# Editing an antibody Fv against a Streptomyces CPCC domain protein

The surface covered by this binder combined short strands, a glycine-rich loop, a stretch around a pair of adjacent cysteines and one face of a helix. It belonged to a cysteine-rich CPCC domain-containing protein from Streptomyces, and the binder was an antibody Fv.

Target sequence: MENSTETACRICGYDDSDALFDEYGVPQYVICPCCGNESGLGDDSVSQVRELRGLWVATGAPWAEPGMRPDDWDVLRQLTAVPPQWR

Starting Fv: VH: QVQLQESGPGLVKPSETLSLTCTVSGGFSSLAYWSWIRQPPGKGLEWIGYIYPSGSTNYNPSLKSRVTISVDTAKNQFSLNLNSVTAADTAVYYCARDRKFGFLSPNHGLIISVWGQGTPVTVSS VL: DIVMTQSPLSLPVTPGEPASMSCRSSQSLLYRNIVNLLDWYLQKPGQSPQLLIYLGKLRASGVSDRFSGSGSGTNFTLKISRVEAEDVGVYYCMQSVENPLTFGPGTKVDIK

All structures and effects described here were computed, and none was confirmed by experiment. Numbering runs sequentially along each chain, without an antibody numbering scheme. Binder residues are marked heavy-chain or light-chain, and unmarked residues belong to the target.

In the starting model, heavy-chain CDR-H1 lay over I31, P33 and E65, while CDR-H3 stretched from Y29 and E38 across to the helix carrying L52, L55 and W56. Light-chain CDR-L2 met the same helix and the G40–G42 loop. Each round was built on the running best and compared with it.

## Round 1: heavy-chain G102A

Heavy-chain G102A, in CDR-H3, was predicted to strengthen binding greatly. The glycine had only grazed C35, P62 and A64. Alanine packed against all of them and W63, and its backbone hydrogen-bonded to the backbone of C35. Nearby, heavy-chain F103 reached L52, and light-chain Y54 settled against G42.

The methyl group probably filled a small hollow, and by restricting the backbone it may also have helped hold the hydrogen bond in place. The edit was carried forward.

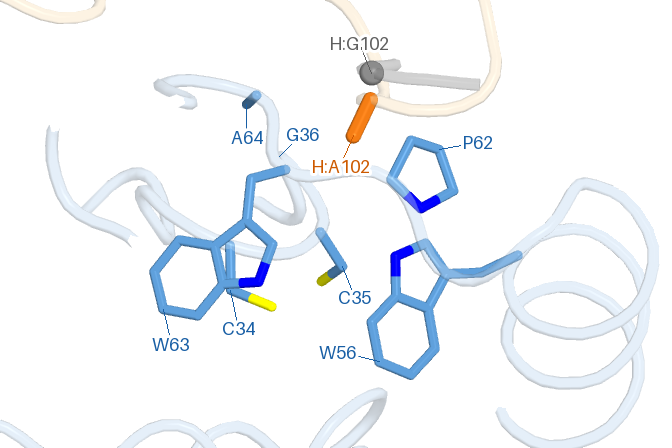
Heavy-chain G102A beside C35, P62, W63 and A64, with the old side chain in gray, the new one in orange and target residues in blue. The close-ups each come from a single predicted structure, whose polar contacts are dashed; some don't hold up in repeat predictions, and the text doesn't count them.

## Round 2: light-chain L58F

For light-chain L58F, the prediction was better binding. In the running best, this CDR-L2 leucine rested on Q48 and L52 of the helix, and phenylalanine covered E51 as well. A broad ring can lie across both a leucine and the aliphatic stems of polar residues, which plausibly explained the gain. Elsewhere, heavy-chain R99 picked up packing on I31 and a salt bridge to E38. This design became the running best.

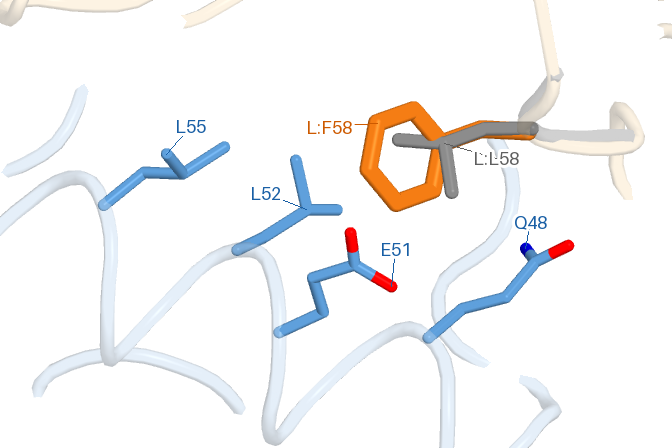
Light-chain L58F with Q48, E51, L52 and L55.

## Round 3: heavy-chain S29V

The heavy-chain S29V variant lost predicted affinity. The CDR-H1 serine had brushed I31, whereas valine made no consistent contact. Its neighbor, heavy-chain L31, came away from I31 and P33, and heavy-chain R99 also left I31. The branched side chain may have disturbed the shape of the loop while offering nothing in return. Serine stayed.

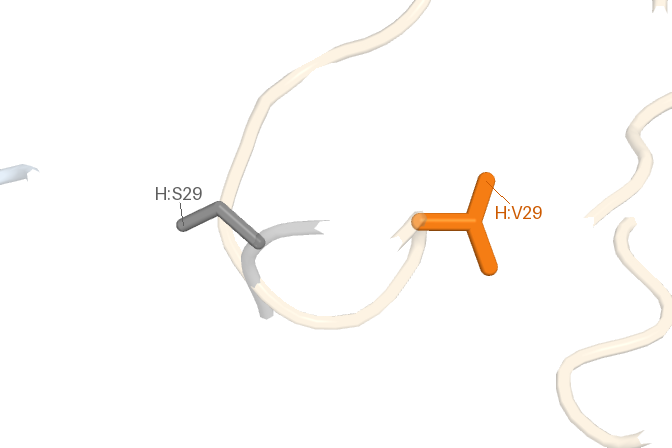
Heavy-chain S29V, with the old binder laid onto the new pose and no target residue near enough to draw.

## Round 4: heavy-chain F101P

The calculations indicated that heavy-chain F101P disfavored complex formation. The CDR-H3 phenylalanine had packed on N37 and L52, bridging a strand and the helix, but proline managed only a glancing contact with C35. Losing the ring's reach was the simplest explanation, although proline could also have strained the backbone next to heavy-chain A102. The edit was dropped.

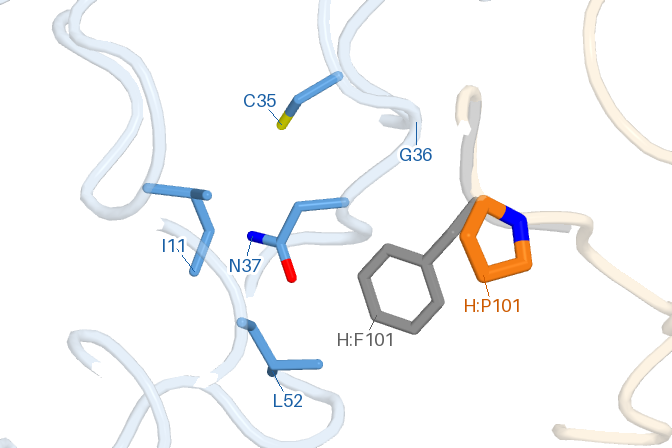
Heavy-chain F101P among I11, C35, G36, N37 and L52.

## Round 5: heavy-chain A32R

With heavy-chain A32R, the design fell behind the running best in predicted binding. Locally the change looked attractive: the CDR-H1 alanine had scarcely met I31, while arginine packed on it and formed a salt bridge with E38.

However, heavy-chain R97, which already paired with E38, lost its packing on I31 and its hydrogen bond to the Y29 backbone, and heavy-chain L31 left P33. The newcomer seemed to crowd an occupied site, so its salt bridge came at a net cost. Alanine was retained.

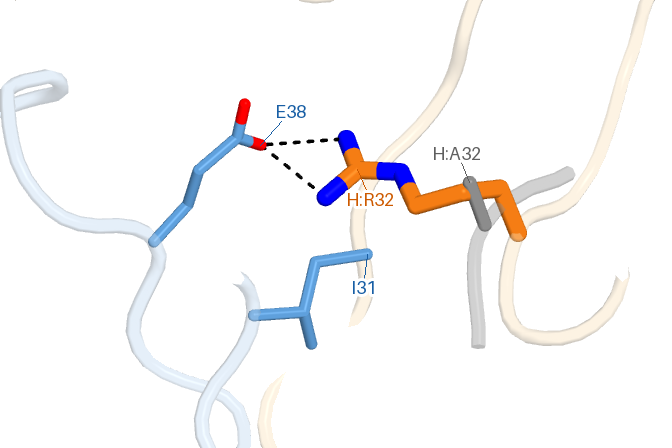
Heavy-chain A32R with I31 and E38.

## Round 6: heavy-chain V114N

Heavy-chain V114N left modelled binding about where it was. At this position near the end of CDR-H3, both valine and asparagine merely skirted E38, so the amide found no partner on the target. Adjacent heavy-chain S113 lost its hydrogen bond to E38 and its packing on L41 without evident penalty. The running best was unchanged.

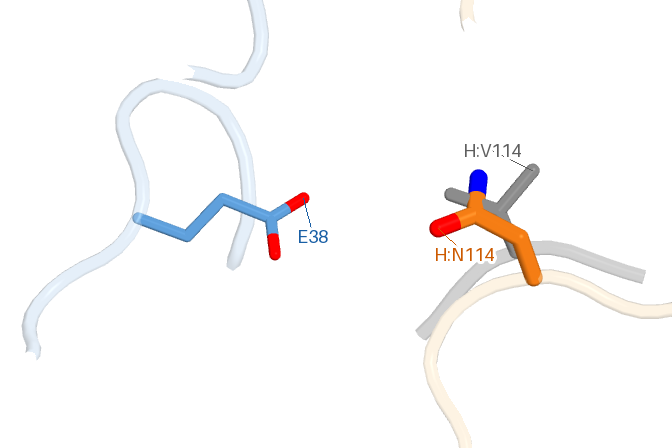
Heavy-chain V114N near E38.

## Round 7: light-chain I34L

The verdict on light-chain I34L was little change in expected binding. The CDR-L1 isoleucine sat loosely by L55 and T59, and leucine packed more definitely on L55. Meanwhile heavy-chain R99 lost its salt bridge to E38. These shifts may have cancelled, or both may have mattered little. The edit was not kept.

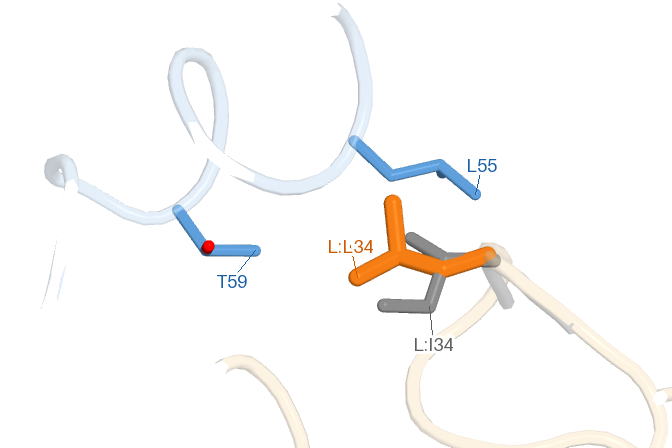
Light-chain I34L with L55 and T59.

## Round 8: heavy-chain R97K

The heavy-chain R97K variant roughly kept its predicted affinity. At the base of CDR-H3, lysine reproduced the arginine's hydrogen bond to the Y29 backbone, packing on I31 and salt bridge with E38. Some contacts around G36 and L41 rearranged, but a long, positively charged side chain apparently sufficed here. Arginine remained in the running best.

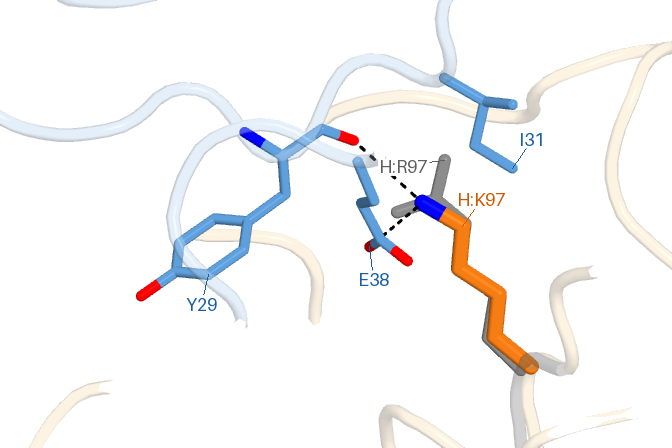
Heavy-chain R97K with Y29, I31 and E38.

## Round 9: light-chain F58V

By calculation, light-chain F58V strongly disfavored complex formation. Where the ring had covered Q48, E51 and L52, valine reached only Q48, and light-chain Y54 also slipped off G42. Hydrophobic character alone was evidently insufficient, since valine appeared too short to span the helix face. Phenylalanine stayed.

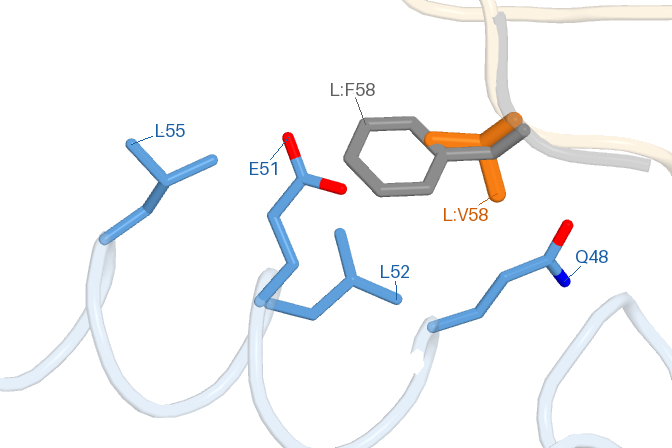
Light-chain F58V with the helix residues Q48, E51, L52 and L55.

## Round 10: light-chain F58K

Given light-chain F58K, the design was predicted to bind far less well than the running best. Lysine was long enough to pack on E51 and L52, and it added a salt bridge to E51, but it gave up Q48. Heavy-chain R99 also lost its contacts with I31, G36 and E38.

A thin, flexible chain was probably a poor substitute for a flat ring, and an exposed ion pair often gains little over solvation by water. The edit was discarded.

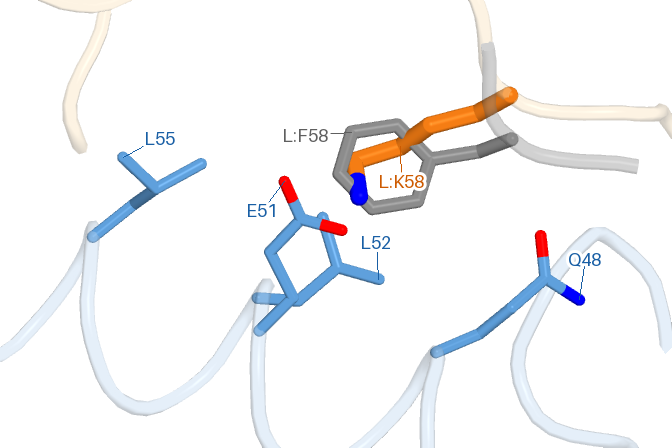
Light-chain F58K with Q48, E51, L52 and L55.

## Round 11: heavy-chain R99A

Heavy-chain R99A, in CDR-H3, strengthened predicted binding. Arginine had packed on I31, N37, E38 and L41, hydrogen-bonded to the G36 backbone and formed a salt bridge with E38. Alanine kept only the packing on E38.

The likely benefit lay around L41. Heavy-chain F101 and heavy-chain I111 now packed on it, and light-chain S61 made a backbone-to-backbone hydrogen bond with it, replacing contacts from heavy-chain S113, light-chain L51 and light-chain Y54. Removing the bulky charge may have let L41 settle into a better hydrophobic seat. The arginine's contacts had also come and gone in earlier rounds, hinting at a loose fit. The edit joined the running best.

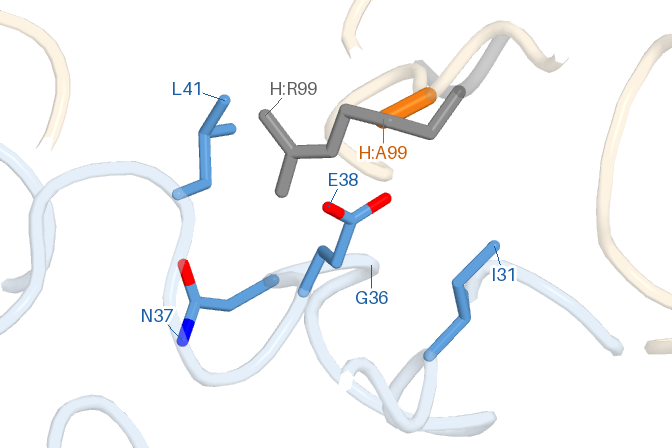
Heavy-chain R99A with I31, G36, N37, E38 and L41.

## Round 12: heavy-chain D98E

For heavy-chain D98E, the model suggested essentially unchanged binding. The CDR-H3 aspartate had been marginally in touch with I31, and glutamate had no stable contact at all. Lengthening an acid that hardly engaged the target seemed to matter little, and the edit was set aside.

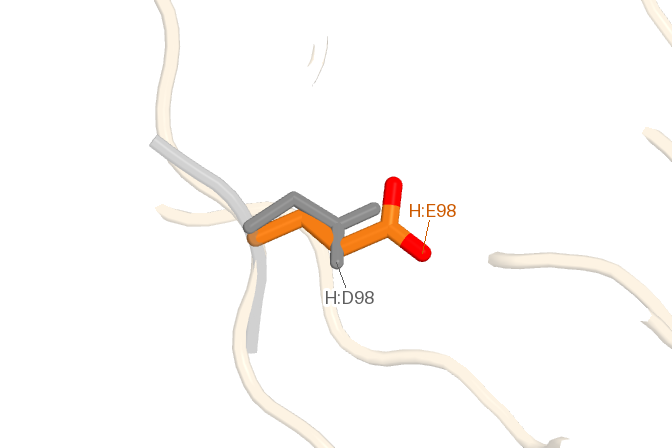
Heavy-chain D98E, with no target residue within drawing range.

## Round 13: heavy-chain L31G, heavy-chain D98S and light-chain S61N

The variant combining heavy-chain L31G, heavy-chain D98S and light-chain S61N held about the same predicted affinity. Glycine surrendered the leucine's packing on I31, P33 and E65, and serine remained as peripheral as the aspartate it replaced.

Light-chain S61 had already hydrogen-bonded to the G40–G42 backbone and to D44. Asparagine extended that network to D43 and packed more broadly along the loop. A gain there may have offset a loss in CDR-H1, but the edits were not tested separately. None was carried forward.

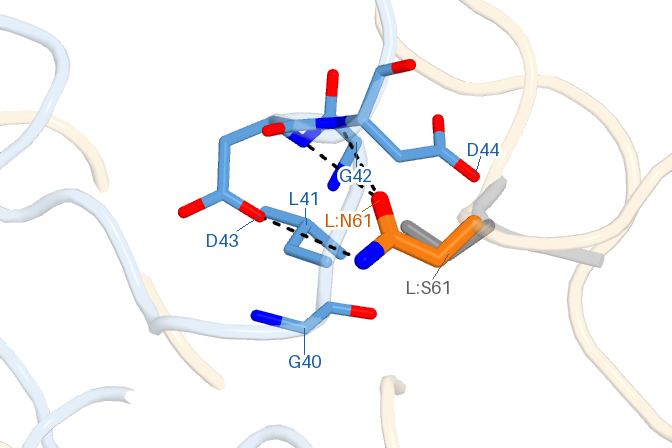
Light-chain S61N along G40, L41, G42, D43 and D44.

## Round 14: heavy-chain Y52K

The calculations found heavy-chain Y52K roughly neutral toward complex formation. The CDR-H2 tyrosine had hydrogen-bonded to E65, whereas lysine, despite its complementary charge, made no lasting contact. The tyrosine's hydrogen bond therefore seemed to contribute little. The running best stood.

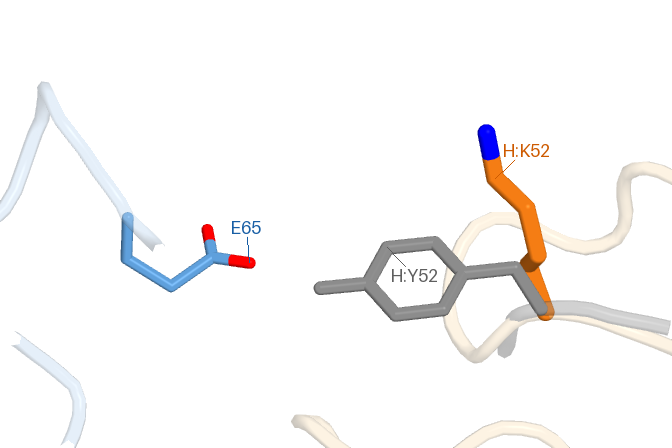
Heavy-chain Y52K and E65.

## Round 15: heavy-chain L31V, heavy-chain A32G and light-chain F58T

With heavy-chain L31V, heavy-chain A32G and light-chain F58T together, predicted binding fell far below that of the running best. Valine preserved the packing on I31, P33 and E65, and glycine grazed I31 much as alanine had. Threonine, however, held only Q48, losing E51 and L52, and light-chain Y54 left G42.

This closely resembled light-chain F58V, making the missing ring the likeliest cause, although the CDR-H1 edits could have contributed. All were dropped.

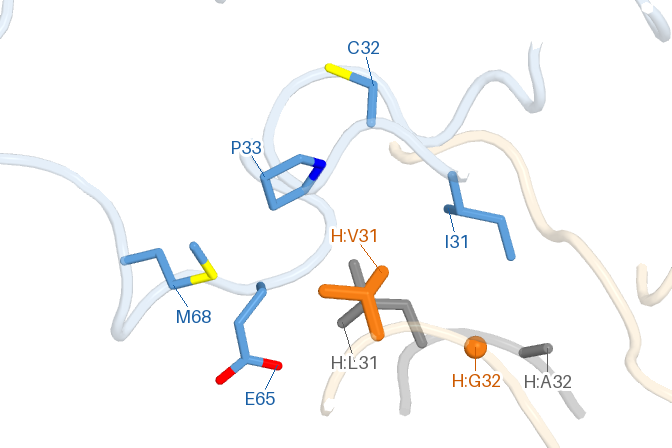
Heavy-chain L31V and A32G with I31, P33, E65 and M68.

## Round 16: heavy-chain A102V

Heavy-chain A102V was predicted to weaken binding sharply. Valine still packed on C35, P62, W63 and A64, but the backbone hydrogen bond to C35 disappeared. Taken with the glycine result, this suggested a hollow sized for a methyl group, in which a branched side chain held the backbones apart. Alanine was kept.

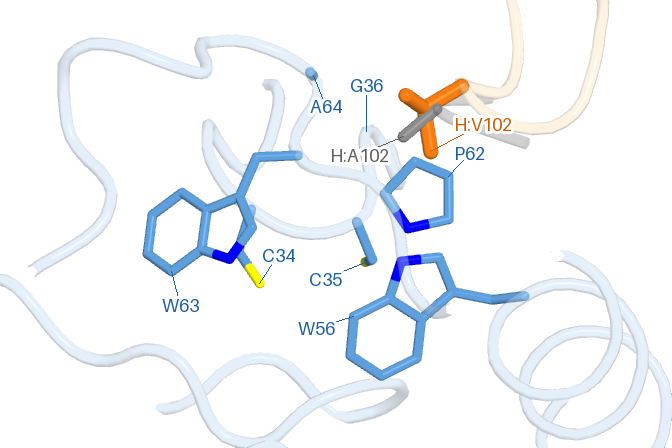
Heavy-chain A102V beside C35, P62, W63 and A64.

## Round 17: heavy-chain L31F, heavy-chain K100R and light-chain N99L

For heavy-chain L31F, heavy-chain K100R and light-chain N99L together, the prediction was improved binding. Phenylalanine retained the leucine's contacts with I31, P33 and E65 and extended to M68. Arginine, in CDR-H3, only skimmed G36 and A64, where lysine had skimmed G36. Neither asparagine nor leucine at the CDR-L3 position steadily touched the target. Heavy-chain F103 also gained packing on L52.

The ring's reach to the methionine was the most visible explanation, but no variant isolated it. All three edits were carried forward.

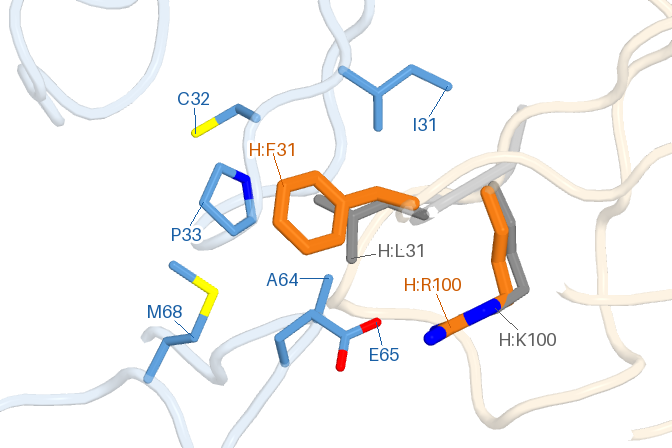
Heavy-chain L31F and K100R with I31, P33, A64, E65 and M68.

## The final design

The design from round 17 was the best overall, with a confidently modelled interface and far better predicted binding than the start. It carried heavy-chain L31F, R99A, K100R and G102A, together with light-chain L58F and N99L.

Final Fv: VH: QVQLQESGPGLVKPSETLSLTCTVSGGFSSFAYWSWIRQPPGKGLEWIGYIYPSGSTNYNPSLKSRVTISVDTAKNQFSLNLNSVTAADTAVYYCARDARFAFLSPNHGLIISVWGQGTPVTVSS VL: DIVMTQSPLSLPVTPGEPASMSCRSSQSLLYRNIVNLLDWYLQKPGQSPQLLIYLGKFRASGVSDRFSGSGSGTNFTLKISRVEAEDVGVYYCMQSVELPLTFGPGTKVDIK

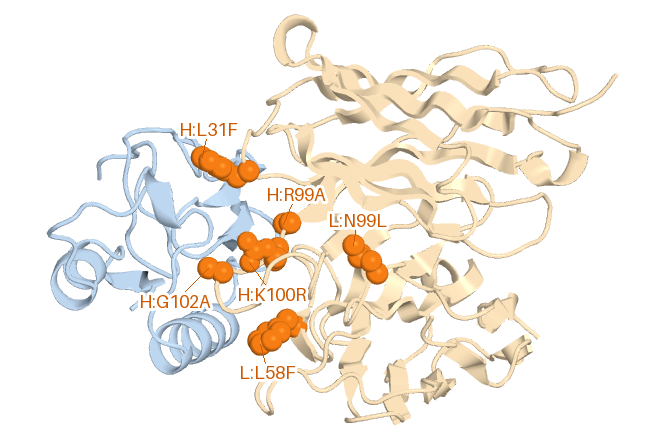
The whole final complex, with the target in pale blue, the binder in pale orange and side chains that differ from the start as orange spheres.

## What this target wants from a binder

The predictions favored a close fit at two positions above all. Heavy-chain 102 needed alanine, which packed among C35, P62, W63 and A64 while allowing a backbone hydrogen bond to C35; glycine and valine both fared far worse. Light-chain 58 did best with an aromatic ring across Q48, E51 and L52. Leucine was weaker in the models, and short or charged replacements were much weaker.

Around these, the models favored phenylalanine at heavy-chain 101, with a small residue at heavy-chain 99 apparently leaving it and heavy-chain I111 room to pack on L41. Heavy-chain 97 accepted arginine or lysine against Y29, I31 and E38. Heavy-chain F103 on the helix went untested, while phenylalanine at heavy-chain 31 and a hydrogen-bonding side chain at light-chain 61 had support only from contacts and combined edits.

The predictions argued against valine at heavy-chain 29, proline at heavy-chain 101, and adding positive charge simply because an acid lay nearby. New salt bridges to E38 and E51 accompanied weaker predicted binding, whereas the design improved when an arginine was removed from beside E38. The favored binder covered the target's hydrophobic patches with side chains of the right size and left its backbone hydrogen bonds room to form.